The surface this binder covered lay on a ricin B lectin domain-containing protein from Variovorax, where short strands and the loops around them presented a mix of aromatic rings, aliphatic side chains, charged groups and exposed backbone. The binder, a 64-residue helical miniprotein, laid its first and third helices across that patch.

Target sequence: MPITDPGFIAPDAYFITPEQPFVIGQFGKPSLVLDVYGNNPAPNRQVIAYPPNDGPNQAWRFIPAGAPGWWYLQTTMTTGFVLTLATEQNVVVAPISKDEDQRKNQLWCLMPSEVLGYWFIQSKSVVSNELNAKVIGTSNAAAPTIPDPIAVVVDVDYANYTPLVWSFRPIPVTG

Starting binder sequence: RRAIAEHLSINMRAMGASEEDKRDVLRKARDIFDEADRTGDNSAEKILKKVNKVFLRLLEKLEQ

In silico complex, binder last:
């Protein structure tokens, strides 16, 4: 089990706790990671894919949501701000909603891929059928004021899935 | 195929699935792999779609 493999970090019960922050990296070398744009934790702040820089805006935690297998992905920058499917398929950080239907936009499950240690991050808001699983990817053209690729929810493309799968690299927790 | 099975096992442990549910999901995944071998259709698209459906059914069961 190559936990030290630079292209592979598998989540398991040992590592999925609220105390264990992760870097969430797209498949590839160098891997771009999920990043809160502008290092600014305002509500509805766009999430981008950016080179890893050890910043707090690139650290995330799994938070249990009361439904097994569905997780909030909370930025470490601000308690209660989580990956959220917003309008026009953009992925942002936003406070956990008090509205149960809106919370579906904030719940994600990890779906297996054929690349060990890399997972699809699937939205509960758009529950898949055979043809329409909706997963986190990136887009270069979706935000005219942001030069970096942005995080978006897209239809899964299993034939060309490598830009749609993500690793979870534990960030050392130091005293 | 090993990656898929390993991912399912990791995920099911993380979510606290019962041993019975784990065995059921892994058996269904094996059935999917065996069907792919029997028909010669080993595309990631077909296998992953079916595995996704099996796992989502477990999530629905556990939510209820």
């Amino acid at each position: 089990m190559p936990i030290t493999d630079p292209g592979f970090i598998a989540p398991d019960a040992y590592f999925i706790t609220p105390e264990q922050p992760f870097v969430i990296g797209q498949f590839g070398k160098p891997s771009l990671v999920l990043d809160v744009y502008g290092n600014n934790p305002a509500p509805n702040r766009q999430v981008i894919a950016y080179p890893p820089n050890d910043g707090p805006n690139q650290a995330w935690r799994f938070i249990p949501a009361g439904a097994p297998g569905w997780w909030y992905l909370q930025t470490t920058m601000t308690t209660g701000f989580v990956l959220t499917l917003a309008t026009e398929q953009n992925v942002v950080v936003a406070p956990i909603s008090k509205d149960e239907d809106q919370r579906k936009n904030q719940l994600w499950c990890l779906m297996p891929s054929e690349v060990l240690g890399y997972w699809f991050i699937q939205s509960k808001s758009v529950v898949s059928n055979e043809l329409n699983a909706k997963v986190i990817g990136t887009s270069n053209a979706a935000a005219p004021t942001i030069p970096d690729p942005i995080a978006v929810v897209v239809d899964v493309d299993y034939a060309n899935y490598t830009p749609l799968v993500w690793s979870f690299r534990p960030i050392p927790v130091t005293g | 195929r090993r990656a898929i099975a390993e991912h399912l096992s990791i995920n099911m442990r993380a979510m606290g699935a019962s041993e019975e549910d784990k065995r059921d999901v892994l058996r269904k995944a094996r059935d999917i792999f065996d069907e792919a071998d029997r028909t010669g259709d080993n595309s990631a698209e077909k296998i992953l779609k079916k595995v996704n459906k099996v796992f989502l059914r477990l999530l629905e069961k556990l939510e209820q």

All structures and binding effects here were computed rather than measured, and could be mistaken. Each variant was built on and compared with the best design so far, called the reference. Replacements always refer to binder positions.

The first variant was R13Q+E45I+L56F. R13 had no lasting contact with the target, while in the third helix E45 lay against the target's Y158 and L56 against its W70 and M111. This variant was predicted to bind far worse than the starting design. Q13 stayed free, I45 added the target's A159, and F56 kept W70 but lost M111. That loss may have mattered, as may the removal of charged side chains, but no single replacement could be blamed.

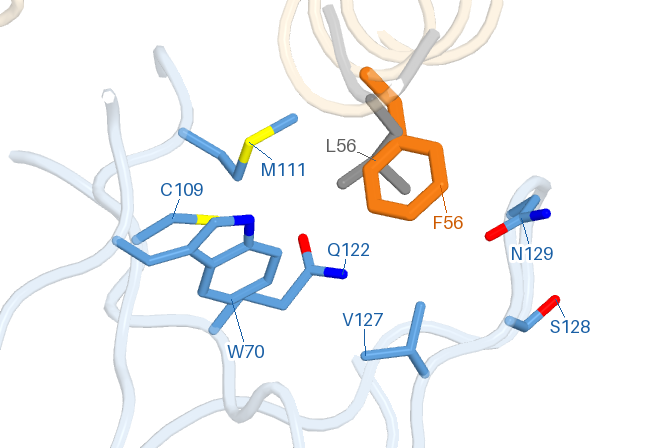
L56F near the target's W70, M111 and V127, with the old side chain in gray, the new one in orange and target residues in blue. Throughout, dashed lines are the polar contacts of just the one model drawn; some don't hold up in repeat predictions, and the text doesn't count them.

N52H changed a third-helix asparagine that touched only the target's M111. It likely made the binder tighter, and became the reference. The histidine kept M111, reached the target's P112 and F120, and hydrogen-bonded to the P112 backbone. A flat ring with polar nitrogens probably suited a site that offered both nonpolar surface and an exposed backbone group.

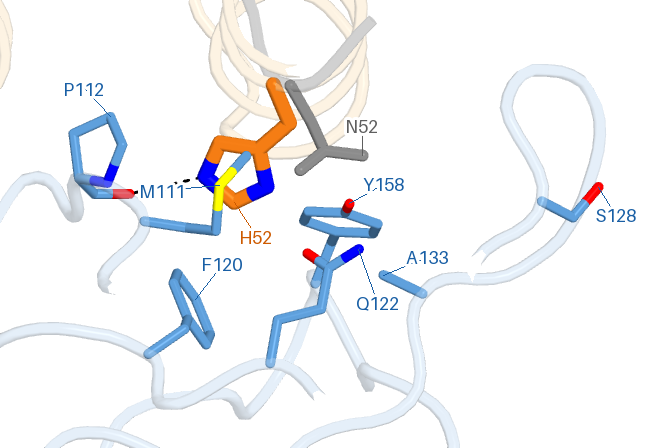
N52H among the target's M111, P112, F120 and Y158.

E6F replaced a first-helix glutamate that had no steady partner in the reference. The modelled complex formed about as readily as before, so the replacement was dropped. The phenylalanine leaned on the target's L116, but a nonpolar contact at the edge of the interface apparently added little.

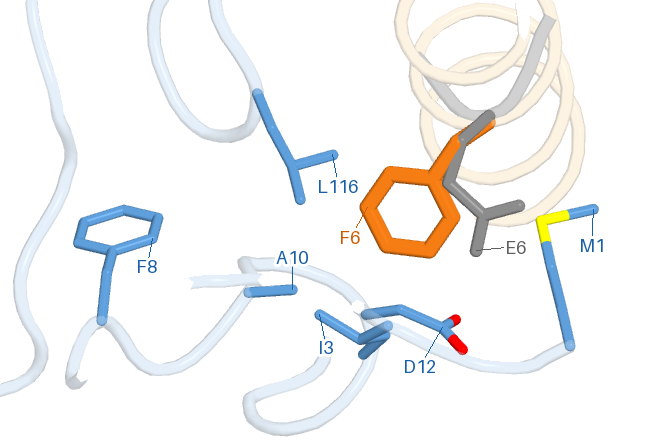
E6F beside the target's L116, F8 and D12.

In M15N+A44R+H52K, the outgoing methionine had rested on the target's P68 and G69, the alanine on its Y161, and the histidine on M111, P112 and F120. The combination sharply reduced predicted binding. N15 hydrogen-bonded to the G69 backbone, and R44 formed a salt bridge with the target's E114 and a hydrogen bond to the Y158 backbone. However, K52 retained only M111, and the binder's L48 lost its hold on S113, E114 and Y161. The new polar bonds seemingly could not make up for the lost packing.

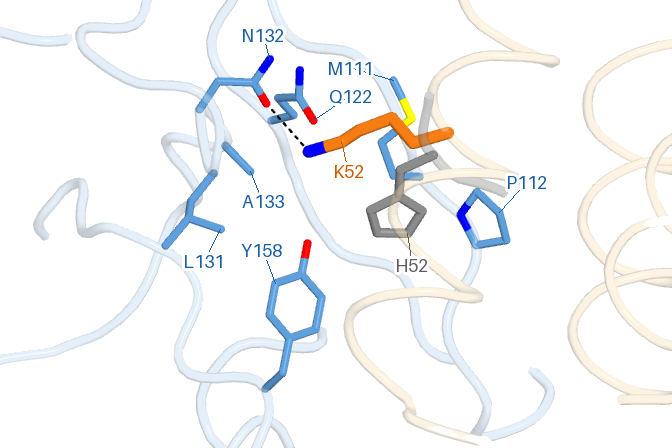
H52K with the target's M111, P112 and Y158.

L8S altered a first-helix leucine that sat against the target's P112. This variant was predicted to bind worse. Serine only grazed the proline, suggesting that the position needed enough hydrocarbon to cover that ring, and perhaps to support the binder's own core.

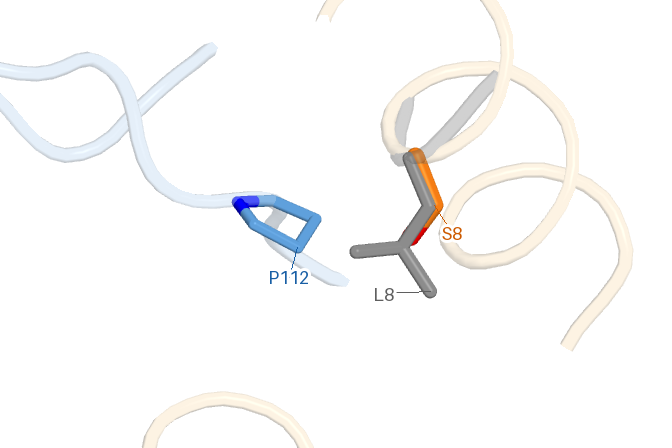
L8S facing the target's P112.

L48I concerned a third-helix leucine nestled among the target's S113, E114, F120, Y158 and Y161. It likely left the binder neither tighter nor looser, and leucine stayed. Isoleucine gave up S113 and F120 but held E114 and both tyrosines, so a similar hydrophobic bulk seemed sufficient.

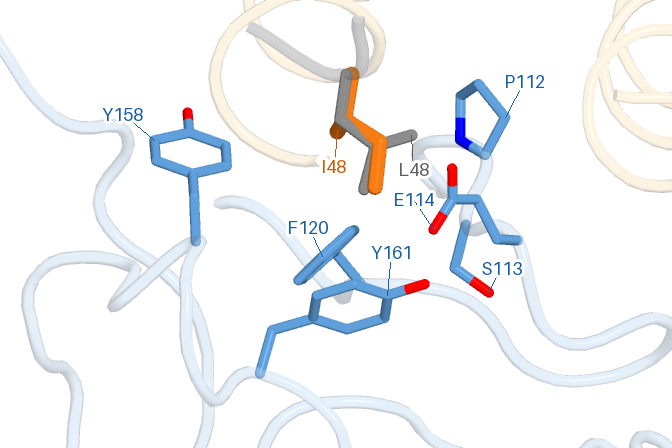
L48I among the target's S113, E114, F120, Y158 and Y161.

L8K+A44R replaced the leucine on the target's P112 and the alanine beside its Y161. The complex was predicted to form far less readily. No reliable binding arrangement emerged, so there were no new contacts to read. Long, charged side chains may have fitted poorly at these positions, a view consistent with the earlier losses involving L8S and A44R.

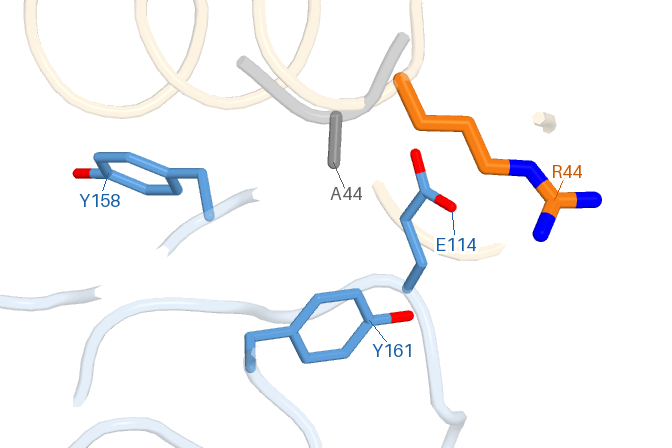
A44R with the target's E114, Y158 and Y161.

E60D shortened a third-helix glutamate that made no lasting target contact. It left predicted binding essentially as it was and was not kept. Aspartate found no partner either. A salt bridge between the binder's R13 and the target's D12 disappeared without evident cost, so it was probably dispensable.

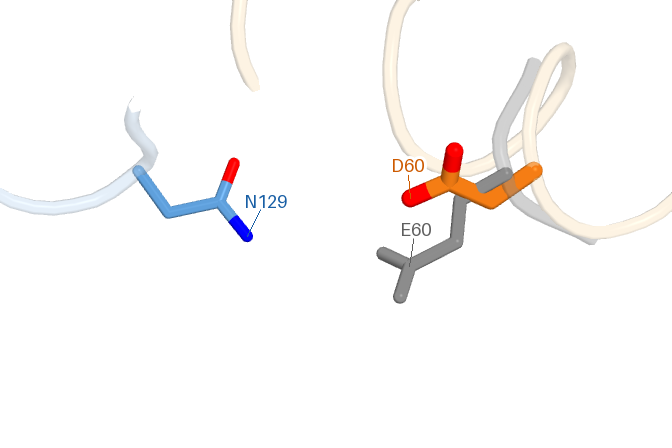
E60D near the target's N129.

Next came A3L+I4F+E63D. Early in the first helix, A3 touched the target's E114 and L116, and I4 touched E114. At the binder's other end, E63 lay against the target's A67 and paired with its K124. The variant was predicted to bind far worse. L3 kept only L116, F4 spread across P112, S113 and E114, and D63 held the salt bridge but left A67. The binder's L48 also lost S113 and E114, so the bulkier pair may have crowded that target loop.

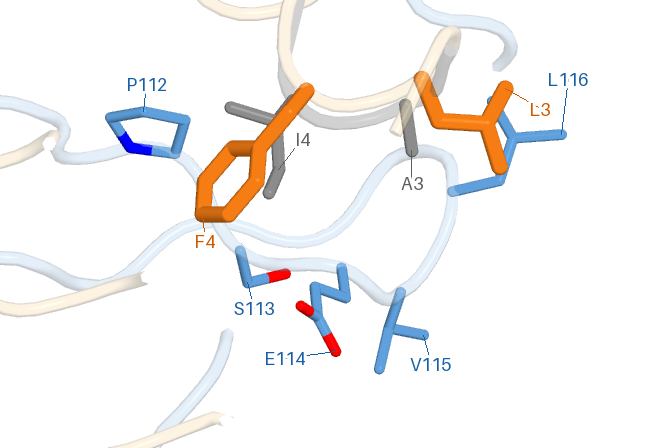
I4F and A3L along the target's loop from P112 to L116.

R57M swapped a third-helix arginine with no steady target contact. The binder was expected to be neither tighter nor looser, and the reference stood. Methionine did not engage the target either, which probably explained the indifference.

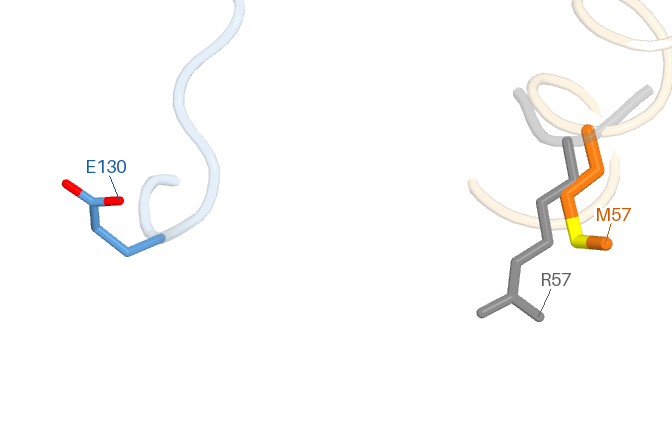
R57M near the target's E130.

K49R+E63D changed the lysine lying on the target's Y158 and the glutamate paired with its K124. The modelled complex formed more readily, and both replacements entered the reference. R49 stayed on Y158 and hydrogen-bonded to the target's L131 backbone, D63 kept the salt bridge, and the binder's H52 now touched and hydrogen-bonded to Y158. Firmer contact around that tyrosine may have helped, though neither replacement was tested alone. The result also made E63D an unlikely sole cause of the earlier loss.

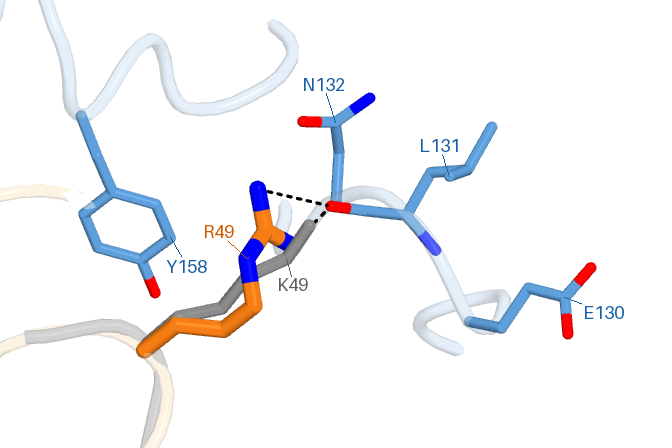
K49R with the target's E130, L131 and Y158.

H7Q+R49K reversed the change at 49 and replaced a first-helix histidine that touched the target's P112, S113, L116 and W119 and hydrogen-bonded to the S113 and G117 backbone. The pair left predicted binding about where it was and was set aside. Q7 kept most of the packing and bonded to the backbone of G117 and Y118, so an amide could apparently do the histidine's job. K49 lost the L131 bond, casting doubt on that bond's importance.

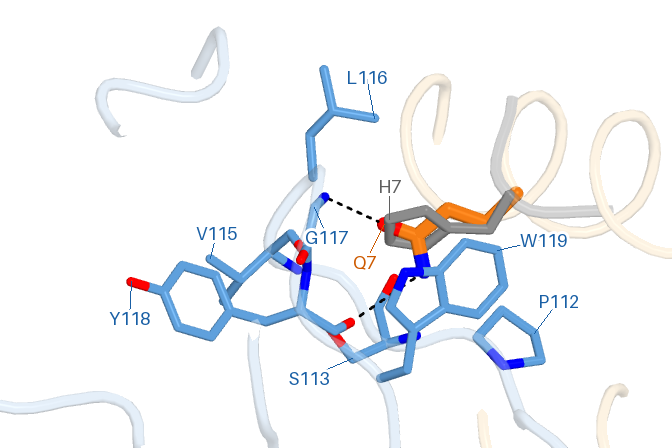
H7Q against the target's P112, L116, G117, Y118 and W119.

A3T+R13A+A14D fell entirely in the first helix, where A3 touched the target's E114 and L116, R13 its Y14, and A14 its I16. This variant was predicted to bind about as well, and was not carried forward. T3 kept the alanine's contacts, the binder's A13 only brushed the target, and D14 touched Y14 and I16 while hydrogen-bonding to the target's backbone at F15 and I16. Those bonds may simply have repaid the cost of taking a carboxylate out of water.

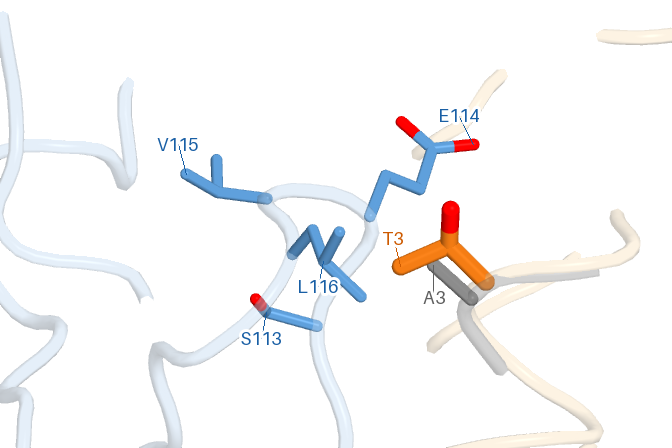
A3T beside the target's E114 and L116.

A3G removed the methyl group resting on the target's E114 and L116. It likely made the binder neither tighter nor looser, and alanine remained. Glycine merely skimmed the target's S113, suggesting that the methyl's contacts had been worth little.

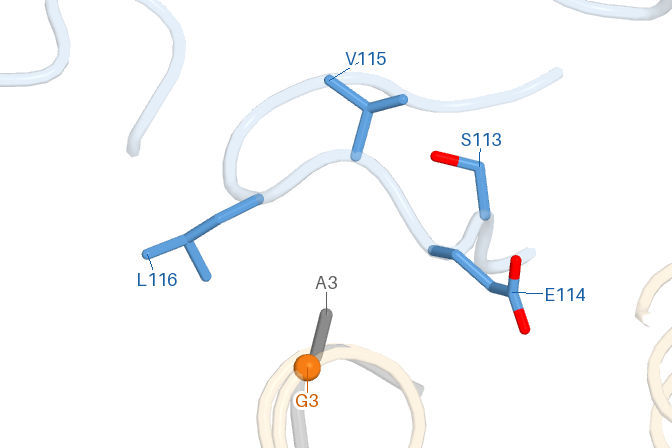
A3G next to the target's S113, E114 and L116.

In N11A+A44V+L56Y, the original asparagine touched the target's W119 and hydrogen-bonded to its L110 backbone, the alanine scarcely reached E114 and Y161, and the leucine touched M111. The complex was predicted to form more readily, and this variant became the reference. A11 kept W119 without the hydrogen bond, V44 settled against E114 and Y161, and Y56 spanned the target's W70, M111 and V127. Better filling of the surface plausibly helped, though the credit could not be divided. Unlike the earlier F56, the tyrosine retained M111, and its presence here argued against any general penalty for a ring at 56.

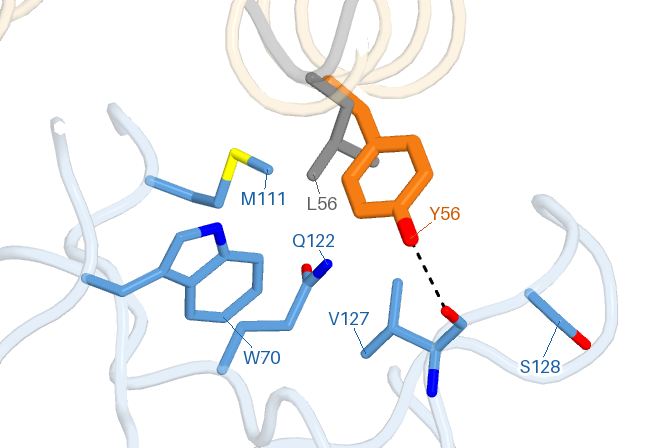
L56Y among the target's W70, M111 and V127.

R1K+R49A changed the binder's first residue, which only brushed the target's E114, and the arginine lying on Y158. Predicted binding stayed much the same, and so did the reference. The backbone of K1 hydrogen-bonded to E114, and A49 still touched Y158. Unless the two effects cancelled, a long, positive side chain at 49 was not needed.

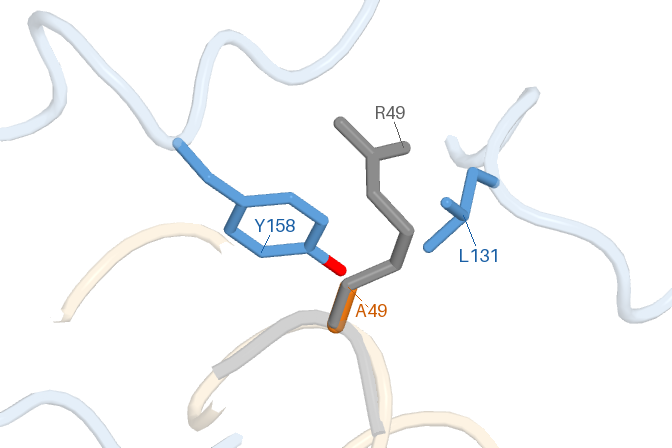
R49A with the target's L131 and Y158.

F55Q replaced a third-helix phenylalanine resting on the target's M111. The variant was predicted to bind about as well and was not adopted. Glutamine kept M111 and hydrogen-bonded to the target's L110 backbone, perhaps offsetting the loss of the ring and of the binder's contacts from A11 to W119 and from M15 to G69.

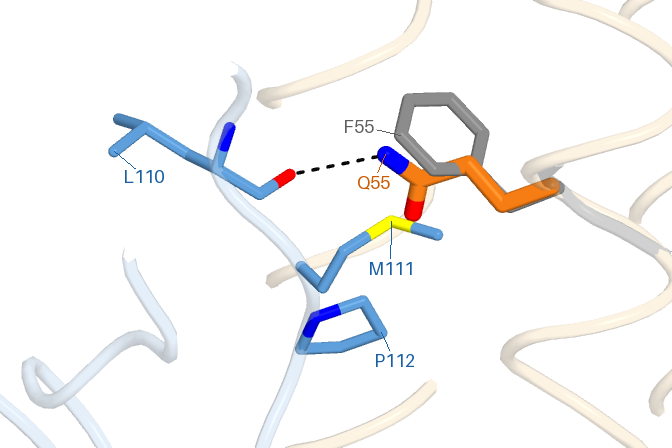
F55Q beside the target's L110, M111 and P112.

The best design overall carried N11A+A44V+K49R+N52H+L56Y+E63D. It was predicted to bind far better than the starting design, and its interface was modelled with confidence.

Final binder sequence: RRAIAEHLSIAMRAMGASEEDKRDVLRKARDIFDEADRTGDNSVEKILRKVHKVFYRLLEKLDQ

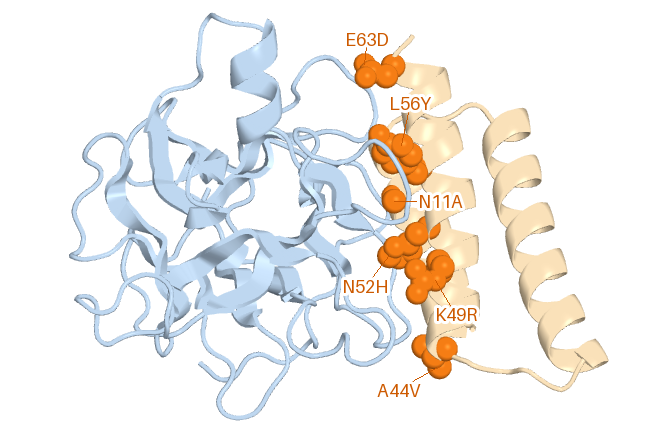
The final complex, with the target in pale blue, the binder in pale orange and the side chains that differ from the start as orange spheres.

For this target, the predictions favored a binder that gripped the stretch from M111 to F120 from both helices. The clearest preference was histidine at binder position 52, covering the target's M111, P112 and F120 while bonding to its backbone. The first helix did well with leucine at 8 against P112, and with histidine or glutamine at 7 to meet the loop's backbone. In the third helix, leucine or isoleucine at 48 suited the target's Y158 and Y161. Valine at 44, tyrosine at 56 and alanine at 11 were favored as a group, and an acid at 63 consistently paired with the target's K124.

Binder positions 6, 49, 55, 57 and 60 tolerated the replacements tried, as did position 3 when its side chain stayed small. The predictions argued against serine at 8 and, less directly because they came in combinations, against lysine at 8 or 52, arginine at 44, and added bulk at both 3 and 4. They generally favored close, uncrowded packing, and extra hydrogen bonds or salt bridges did not reliably improve predicted binding.